Scientist: The surface this nanobody covers lies across helices and strands of an antibiotic biosynthesis monooxygenase from Acetobacteraceae. It is largely hydrophobic, with some charged side chains. Residues are numbered sequentially along each chain, without an antibody scheme.

The target is MAGELTVIAELSIPPENREKFLEMCAYDSKHSNADEPDCHSFDVMTSNEDPNLIVLVEIYRDQAAFDVHLKTPHFQKFAEAVKTLGAKENNVRFFTRTAP

The starting nanobody is QVQLVESGGGLVQAGGSLRLSCAASGFISSIKIMGWYRQAPGKEREFVAAILVISGYTYYADSVKGRFTISRDNAKNTVYLQMNSLKPEDTAVYYCAVSLYFYDGPNLDADYWGQGTQVTVSS

Modelled complex:
């Protein structure tokens, strides 16, 4: 009965920290895909209209899979990078996939 | 603005239990994390426990893991801290705290604080 869990995070980054922040986004994405069997995808996207607006789209098997992600060292390092690089958390939203 | 009201503190013997409550009111739809900090006399405020509102996932300081349980009543926007096997070193003022940001993680960097409730554990 449970559908896949989608997490969409939107962050704004000071321009001087953009490249380092994207490196940390890629780090979190790479390890999420490689080290978490129930992370189905972790995509990092930049806005075509605002180069300092970054969106993460993450898909997990279910809530339990996301709870595992939150315990990983790659998530912890990314969360620290959000703070140290001055990223502004615009929103983090949670969705249940109903189609396909 | 978010307002936080703690209750449930008191005096208890070592080995005993207490249950703290924190009711949130005001603009509560933006709360991402709810949790507890404590401050003993002469010490810095320290993290105790937190819960992610949407998922229910919980975080604990190592010093309380296995003894304390944080939980939340979805219908009442209330968070609880069940404190079992209490020790004299648990004596502190316990503060309810909330964060509006998901990436604050287990070390809650709170946006709003309650007034605190005293917990005293006698030996």
């Amino acid at each position: 009965m449970a559908g896949e869990l989608t997490v969409i995070a939107e962050l704004s980054i000071p321009p001087e920290n953009r490249e380092k922040f994207l490196e940390m986004c890629a780090y979190d994405s790479k390890h999420s895909n490689a080290d978490e069997p129930d992370c189905h995808s972790f995509d990092v996207m930049t806005s075509n209209e605002d180069p300092n607006l970054i969106v993460l789209v993450e898909i997990y098997r279910d809530q339990a899979a996301f709870d595992v992600h939150l315990k990983t060292p790659h998530f912890q390092k990314f969360a620290e990078a959000v703070k140290t690089l001055g990223a502004k958390e615009n929103n983090v939203r949670f969705f249940t996939r109903t189609a396909p | 603005q978010v307002q936080l009201v703690e209750s449930g503190g008191g005096l208890v013997q070592a080995g005993g239990s207490l249950r703290l409550s924190c009711a949130a009111s005001g603009f509560i739809s933006s709360i991402k994390i709810m949790g507890w900090y404590r401050q003993a006399p002469g010490k810095e405020r320290e993290f105790v426990a937190a819960i992610l509102v949407i998922s229910g996932y919980t975080y604990y300081a190592d010093s309380v893991k296995g003894r304390f349980t944080i939980s939340r009543d979805n219908a009442k926007n209330t968070v609880y801290l069940q404190m079992n096997s209490l020790k004299p070193e648990d004596t502190a003022v316990y503060y309810c705290a909330v964060s509006l940001y998901f990436y604050d993680g287990p070390n809650l960097d709170a946006d709003y604080w309650g007034q605190g409730t005293q917990v005293t554990v006698s030996s």

How do they meet?

Colleague: Every structure and binding effect here is inferred by computation, and none is measured. Most contacts come from the binder's CDR3 loop. Its Phe102 and Tyr103 lie against hydrophobic target residues, and both make backbone hydrogen bonds to the target's Glu89. Binder Tyr101 also touches Glu89, and binder Asp109 forms a salt bridge with target Lys83. In CDR2, Ile54 rests on the target's Phe94.

Scientist: What happens on changing the binder's phenylalanine 102 to tyrosine?

Colleague: Computed binding goes down sharply. The phenylalanine sits among the target's Phe66, Leu70, Phe75, Val92 and Phe94, whereas the variant has no reliable docked arrangement. The added hydroxyl probably finds neither room nor a polar partner there.

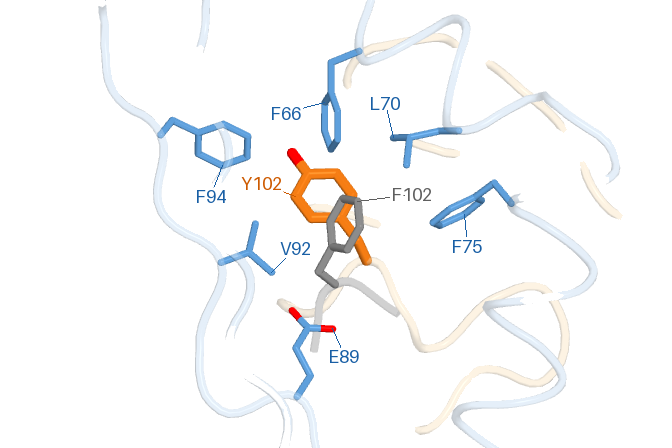
Phenylalanine 102 to tyrosine near target Phe66, Leu70 and Phe75, with the old side chain gray, the new one orange and target residues blue. The close-ups each come from a single predicted structure, whose polar contacts are dashed; the text counts only contacts that most of the models share.

Scientist: And the reverse replacement next door, tyrosine 103 to phenylalanine?

Colleague: That is predicted to be tolerated, with no clear gain. The ring loses the target's Ala9 but keeps Leu11, Phe75, Phe78, Ala79, Val82 and Glu89, along with the backbone hydrogen bond. The hydroxyl seems dispensable. The starting design remains the current lead.

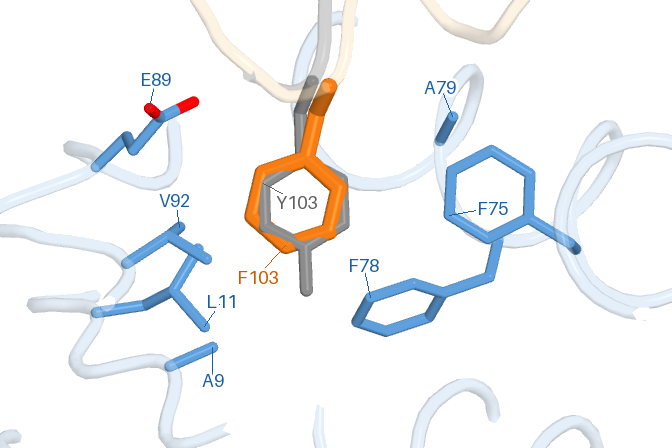
Tyrosine 103 to phenylalanine, with target Ala9, Leu11, Phe75 and Phe78.

Scientist: What about tyrosine 57 to glycine together with proline 106 to tyrosine?

Colleague: Predicted affinity increases, and both replacements enter the current lead. Binder position 57 only grazes the target's Asp67 before and after, and 106 has no consistent contact either way. Elsewhere, binder Tyr59 gains target Lys71, while binder Phe102 loses target Phe94. Adding glycine and removing proline could let the loops settle differently, but neither replacement can be credited alone.

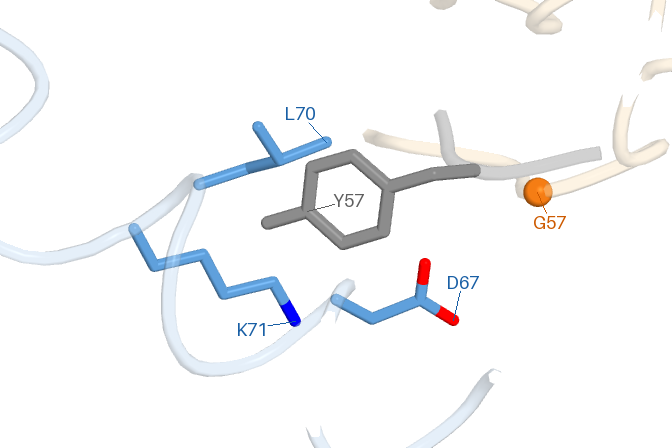
Tyrosine 57 to glycine, with target Asp67, Leu70 and Lys71.

Scientist: In CDR2, how does isoleucine 54 to arginine fare?

Colleague: Computed binding is essentially unchanged, so isoleucine stays. Arginine also lies against the target's Phe94, as its long hydrocarbon stem allows. Binder Phe102 trades target Phe75 for Phe94, binder Tyr106 gains target Lys71, and binder Tyr103 loses target Ala79 and Val92. These shifts may cancel.

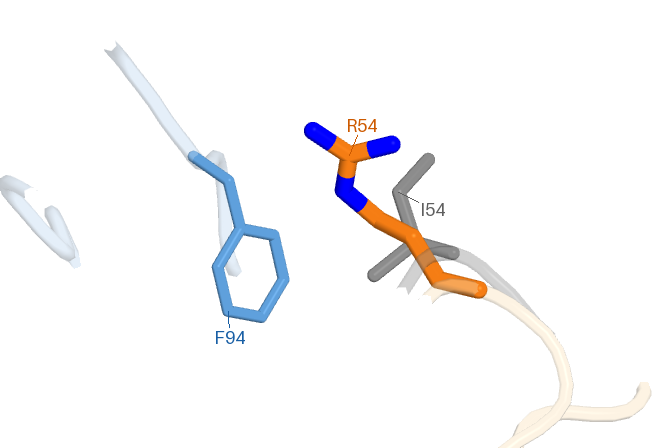
Isoleucine 54 to arginine beside target Phe94.

Scientist: Back in CDR3, what does tyrosine 101 to histidine do?

Colleague: The variant is about as likely to bind, by the model, and is not kept. Tyrosine rests against the target's Glu89, while the smaller histidine only brushes it, suggesting that this side-chain contact contributes little.

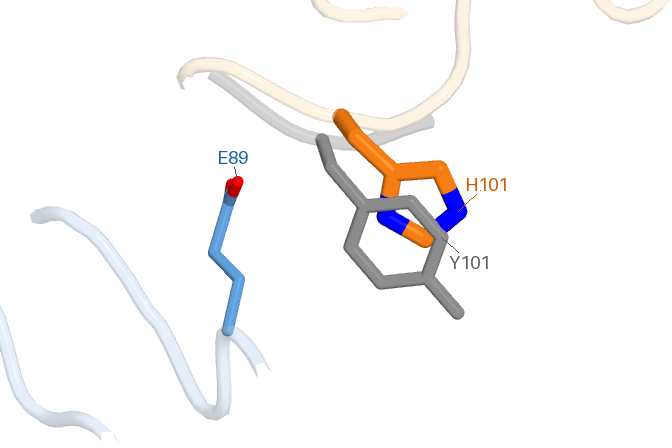
Tyrosine 101 to histidine beside target Glu89.

Scientist: Suppose we change tyrosine 101 to glycine and phenylalanine 102 to tryptophan?

Colleague: The pair is computed to be unfavorable. Glycine hardly reaches the target's Glu89. Tryptophan keeps the backbone hydrogen bond and the target's Phe66 and Val92, but exchanges Leu70 and Phe75 for Glu89 and Phe94. Binder Tyr103 also loses target Val92. The larger ring may fit poorly, or glycine may loosen the loop; this variant cannot separate the two.

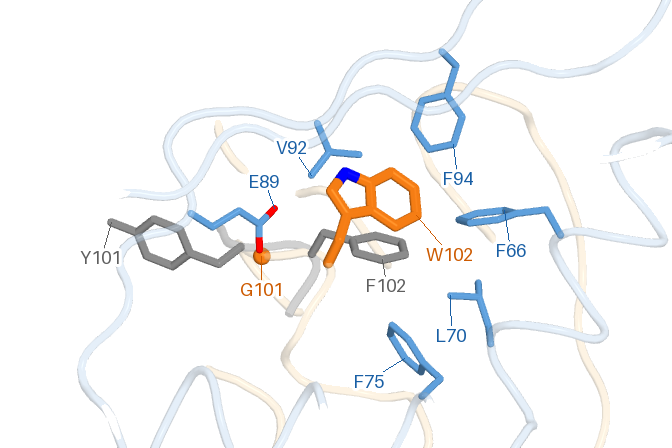
Tyrosine 101 to glycine and phenylalanine 102 to tryptophan, with target Phe66, Glu89, Val92 and Phe94.

Scientist: How about tyrosine 103 to tryptophan?

Colleague: It is predicted to be severely damaging. In the current lead, the tyrosine is surrounded by the target's Ala9, Leu11, Phe75, Phe78, Ala79, Val82, Glu89 and Val92. With tryptophan, no convincing complex emerges. Since phenylalanine fits, the likely problem is the bulk of the double ring.

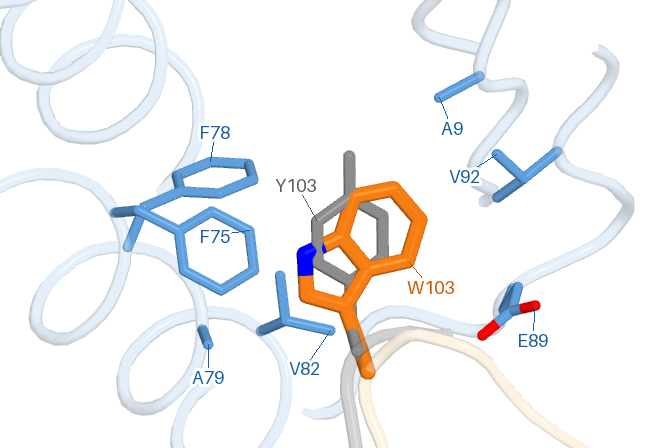
Tyrosine 103 to tryptophan, with target Phe75, Phe78, Ala79 and Val82.

Scientist: And tyrosine 59 to alanine with tyrosine 103 to arginine?

Colleague: Predicted affinity decreases steeply, and the binder's placement becomes uncertain. In the current lead, binder Tyr59 hydrogen bonds to the target's Asp67 and lies against Leu70 and Lys71. Alanine lacks the ring and hydroxyl for this, while arginine would bring a charge into the hydrophobic site around Tyr103. Either could be responsible.

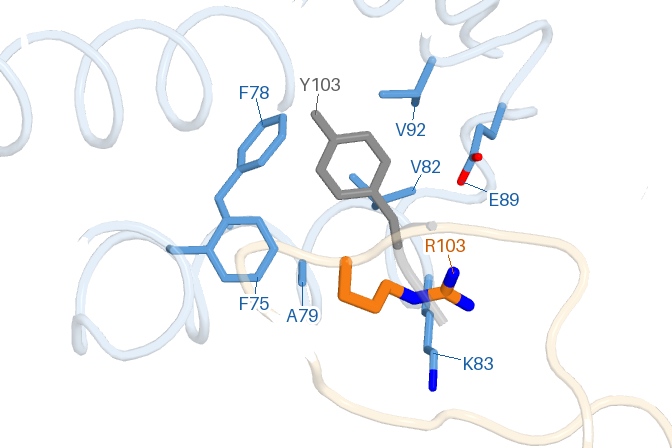
Tyrosine 103 to arginine near target Phe75, Phe78 and Val82, with the variant laid onto the earlier design's pose.

Scientist: What comes of glycine 105 to leucine?

Colleague: Computed binding goes up, and this variant becomes the current lead. Glycine makes no lasting contact, but leucine reaches the target's Leu70, a good hydrophobic match. Binder Tyr106 now hydrogen bonds to the backbone of that same Leu70 and settles against target Phe75 and Gln76. Leucine may thus both add contact and position its neighbor.

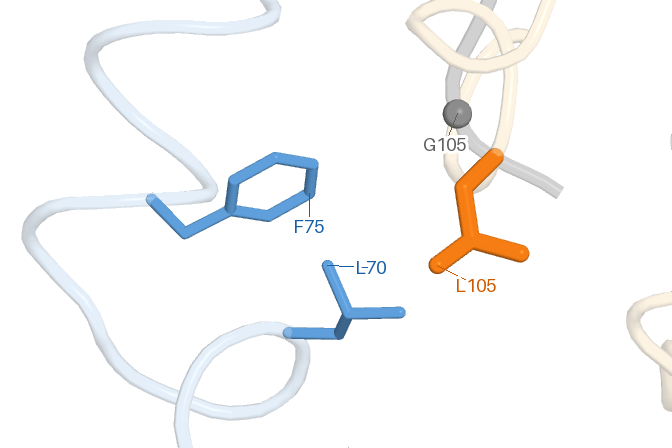
Glycine 105 to leucine, with target Leu70 and Phe75.

Scientist: What if we combine tyrosine 101 to isoleucine with tyrosine 106 to aspartate?

Colleague: That variant is less likely to bind, by the model. Isoleucine preserves contact with the target's Glu89. Aspartate keeps target Gln76 but loses Phe75 and the hydrogen bond to Leu70, and binder Ser55 loses target Gln63. The short carboxylate can supply neither a ring nor a hydrogen bond donor, making it the likelier cause, though it is not tested alone.

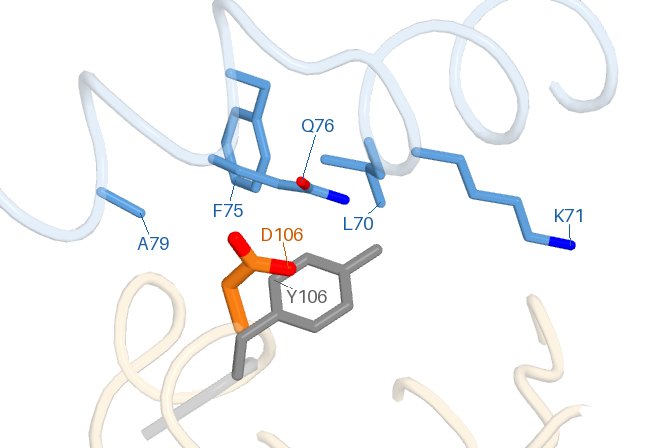
Tyrosine 106 to aspartate, with target Leu70, Phe75 and Gln76.

Scientist: And tyrosine 101 to isoleucine with tyrosine 103 to alanine?

Colleague: Predicted affinity decreases. Isoleucine again touches the target's Glu89. Alanine keeps the backbone hydrogen bond, but its packing shrinks to target Ala79 and Val82. Binder Phe102 loses target Phe66 and Phe75, and binder Tyr106 also loses Phe75. A new salt bridge from binder Asp104 to target Lys83 apparently cannot compensate. The missing ring at 103 plausibly unsettles its neighbors, though isoleucine may contribute.

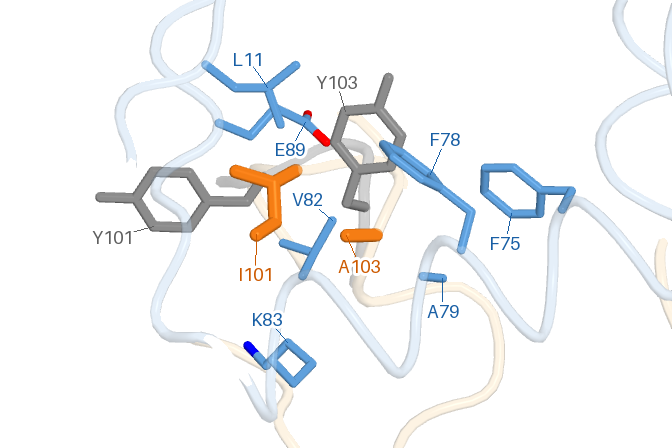
Tyrosine 103 to alanine and tyrosine 101 to isoleucine, with target Ala79, Val82 and Glu89.

Scientist: What does isoleucine 54 to arginine do in the current lead?

Colleague: This time it is predicted to be advantageous, and it is carried forward. Arginine retains the target's Phe94 and adds a hydrogen bond to Gln63, which it does not make in the earlier variant. The leads differ only by Leu105, so a replacement's value can apparently depend on the other loop.

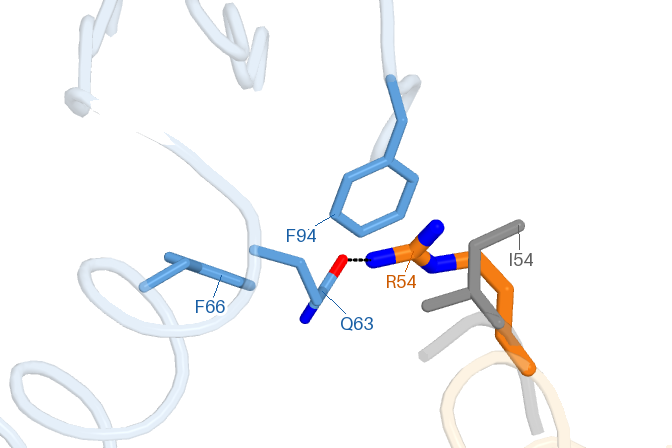
Isoleucine 54 to arginine, with target Gln63, Phe66 and Phe94.

Scientist: How do leucine 100 to tyrosine and tyrosine 101 to aspartate fare together?

Colleague: They are predicted to be tolerated, without a gain, and the current lead stands. Leucine has no stable contact, and Tyr100 just skims the target's Glu89. Aspartate keeps touching Glu89, bringing two negative charges close, while binder Tyr103 loses target Val92. Any repulsion seems small or offset.

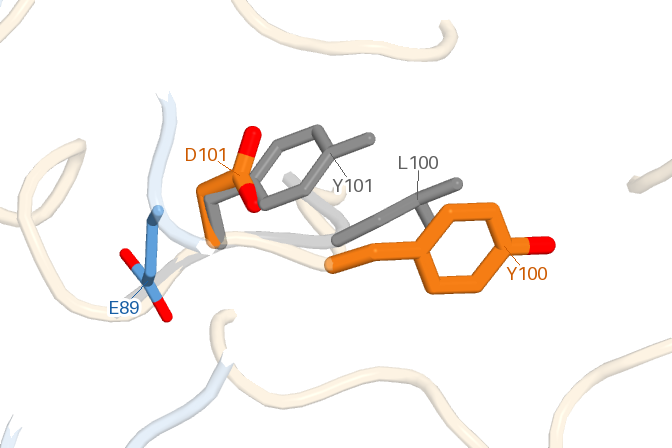
Leucine 100 to tyrosine and tyrosine 101 to aspartate beside target Glu89.

Scientist: What about serine 55 to threonine?

Colleague: It is computed to be strongly unfavorable. Serine lightly touches the target's Gln63 and Asp67, whereas threonine has no steady partner and the binder shifts. Binder Arg54 loses target Gln63 and Phe94, and binder Tyr59 loses target Leu70. Binder Tyr101 gains target Val82 and Lys83, and binder Phe102 gains Phe94. Branching may disturb CDR2, but serine's faint contacts do not explain so large an effect.

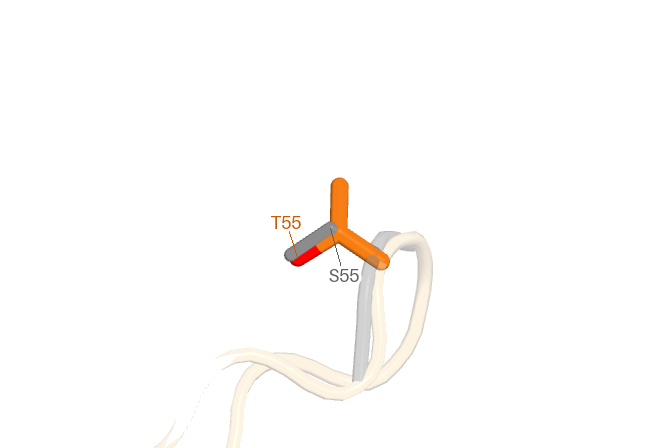
Serine 55 to threonine, with the old binder laid onto the new pose and no target residue close enough to draw.

Scientist: And asparagine 107 to tryptophan, in CDR3?

Colleague: The variant is far less likely to bind, by the model. Asparagine lies against the target's Lys83; tryptophan meets Gln76 instead, and the binder moves. Its Lys32 gains a hydrogen bond to the backbone of target Glu89, and its Tyr101 reaches target Val82 and Lys83. However, binder Arg54 again loses target Gln63 and Phe94, and binder Tyr59 loses Leu70. The bulky ring may be incompatible with the previous pose.

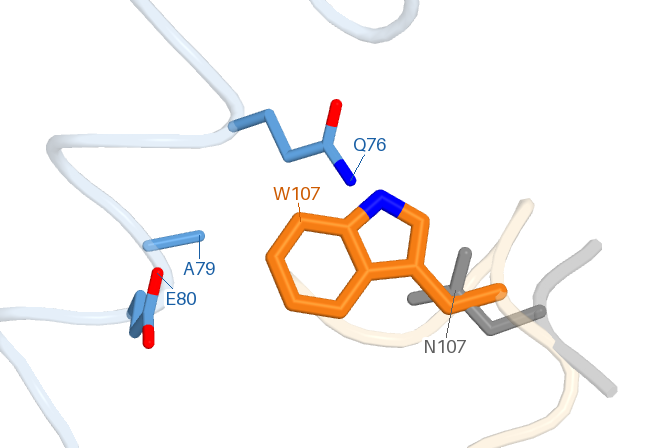
Asparagine 107 to tryptophan near target Gln76, Ala79 and Glu80, with the old binder laid onto the new pose.

Scientist: What about tyrosine 101 to aspartate with asparagine 107 to serine?

Colleague: Computed binding goes up, and both are kept. Aspartate touches the target's Glu89 despite their like charges. Serine has only slight contact with target Lys83, which now packs against binder Asp104 and forms a salt bridge with it. The smaller serine may make room for that pairing, but neither replacement is isolated.

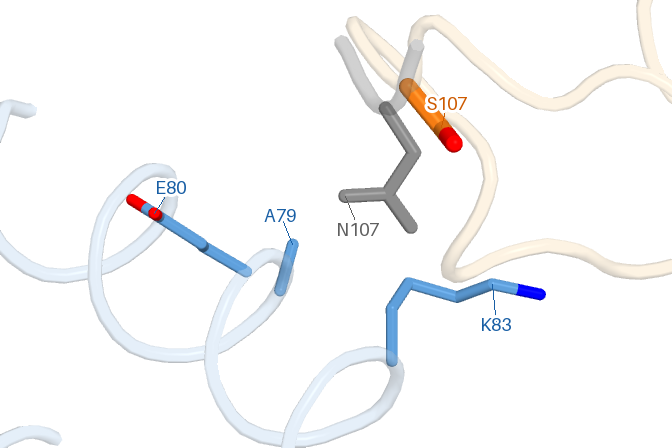
Asparagine 107 to serine, with target Ala79, Glu80 and Lys83.

Scientist: Which design comes out best overall?

Colleague: That last variant, whose predicted affinity is far above the start's and whose modelled interface is confident. It carries Arg54, Gly57, Asp101, Leu105, Tyr106 and Ser107.

Its sequence is QVQLVESGGGLVQAGGSLRLSCAASGFISSIKIMGWYRQAPGKEREFVAAILVRSGGTYYADSVKGRFTISRDNAKNTVYLQMNSLKPEDTAVYYCAVSLDFYDLYSLDADYWGQGTQVTVSS

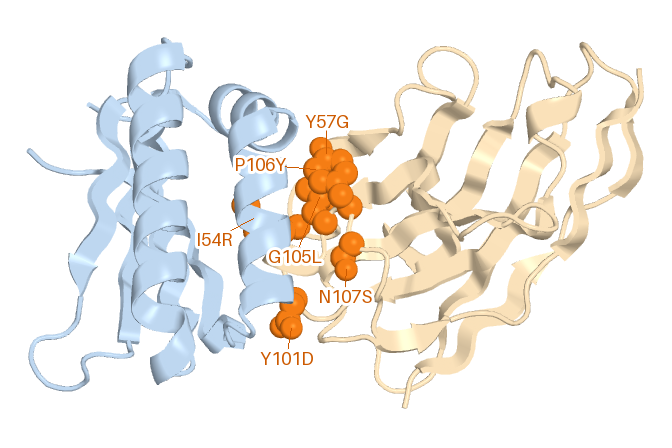
The final complex, with the target pale blue, the binder pale orange and side chains that differ from the start as orange spheres.

Scientist: So what does this target want from a binder?

Colleague: The predictions favor two single aromatic rings at the center: phenylalanine at binder position 102, against target Phe66, Leu70, Phe75 and Val92, and tyrosine or phenylalanine at 103, against target Leu11, Phe75, Phe78 and Val82. Both positions hydrogen bond through their backbone to target Glu89.

Around them, the predictions favor Leu105 and Tyr59 on target Leu70, with Tyr106 supplying a ring for target Phe75 and a donor for Leu70's backbone. In that setting, binder Arg54 links target Phe94 and Gln63, and binder Asp104 pairs with target Lys83. Small polar residues suit binder positions 55 and 107, while 101 appears comparatively permissive.

They argue against tyrosine at 102, tryptophan at 103 or 107, and threonine at 55. Less certainly, because the evidence comes from paired replacements, they disfavor tryptophan at 102, alanine or arginine at 103, and the loss of tyrosine at 59 or 106.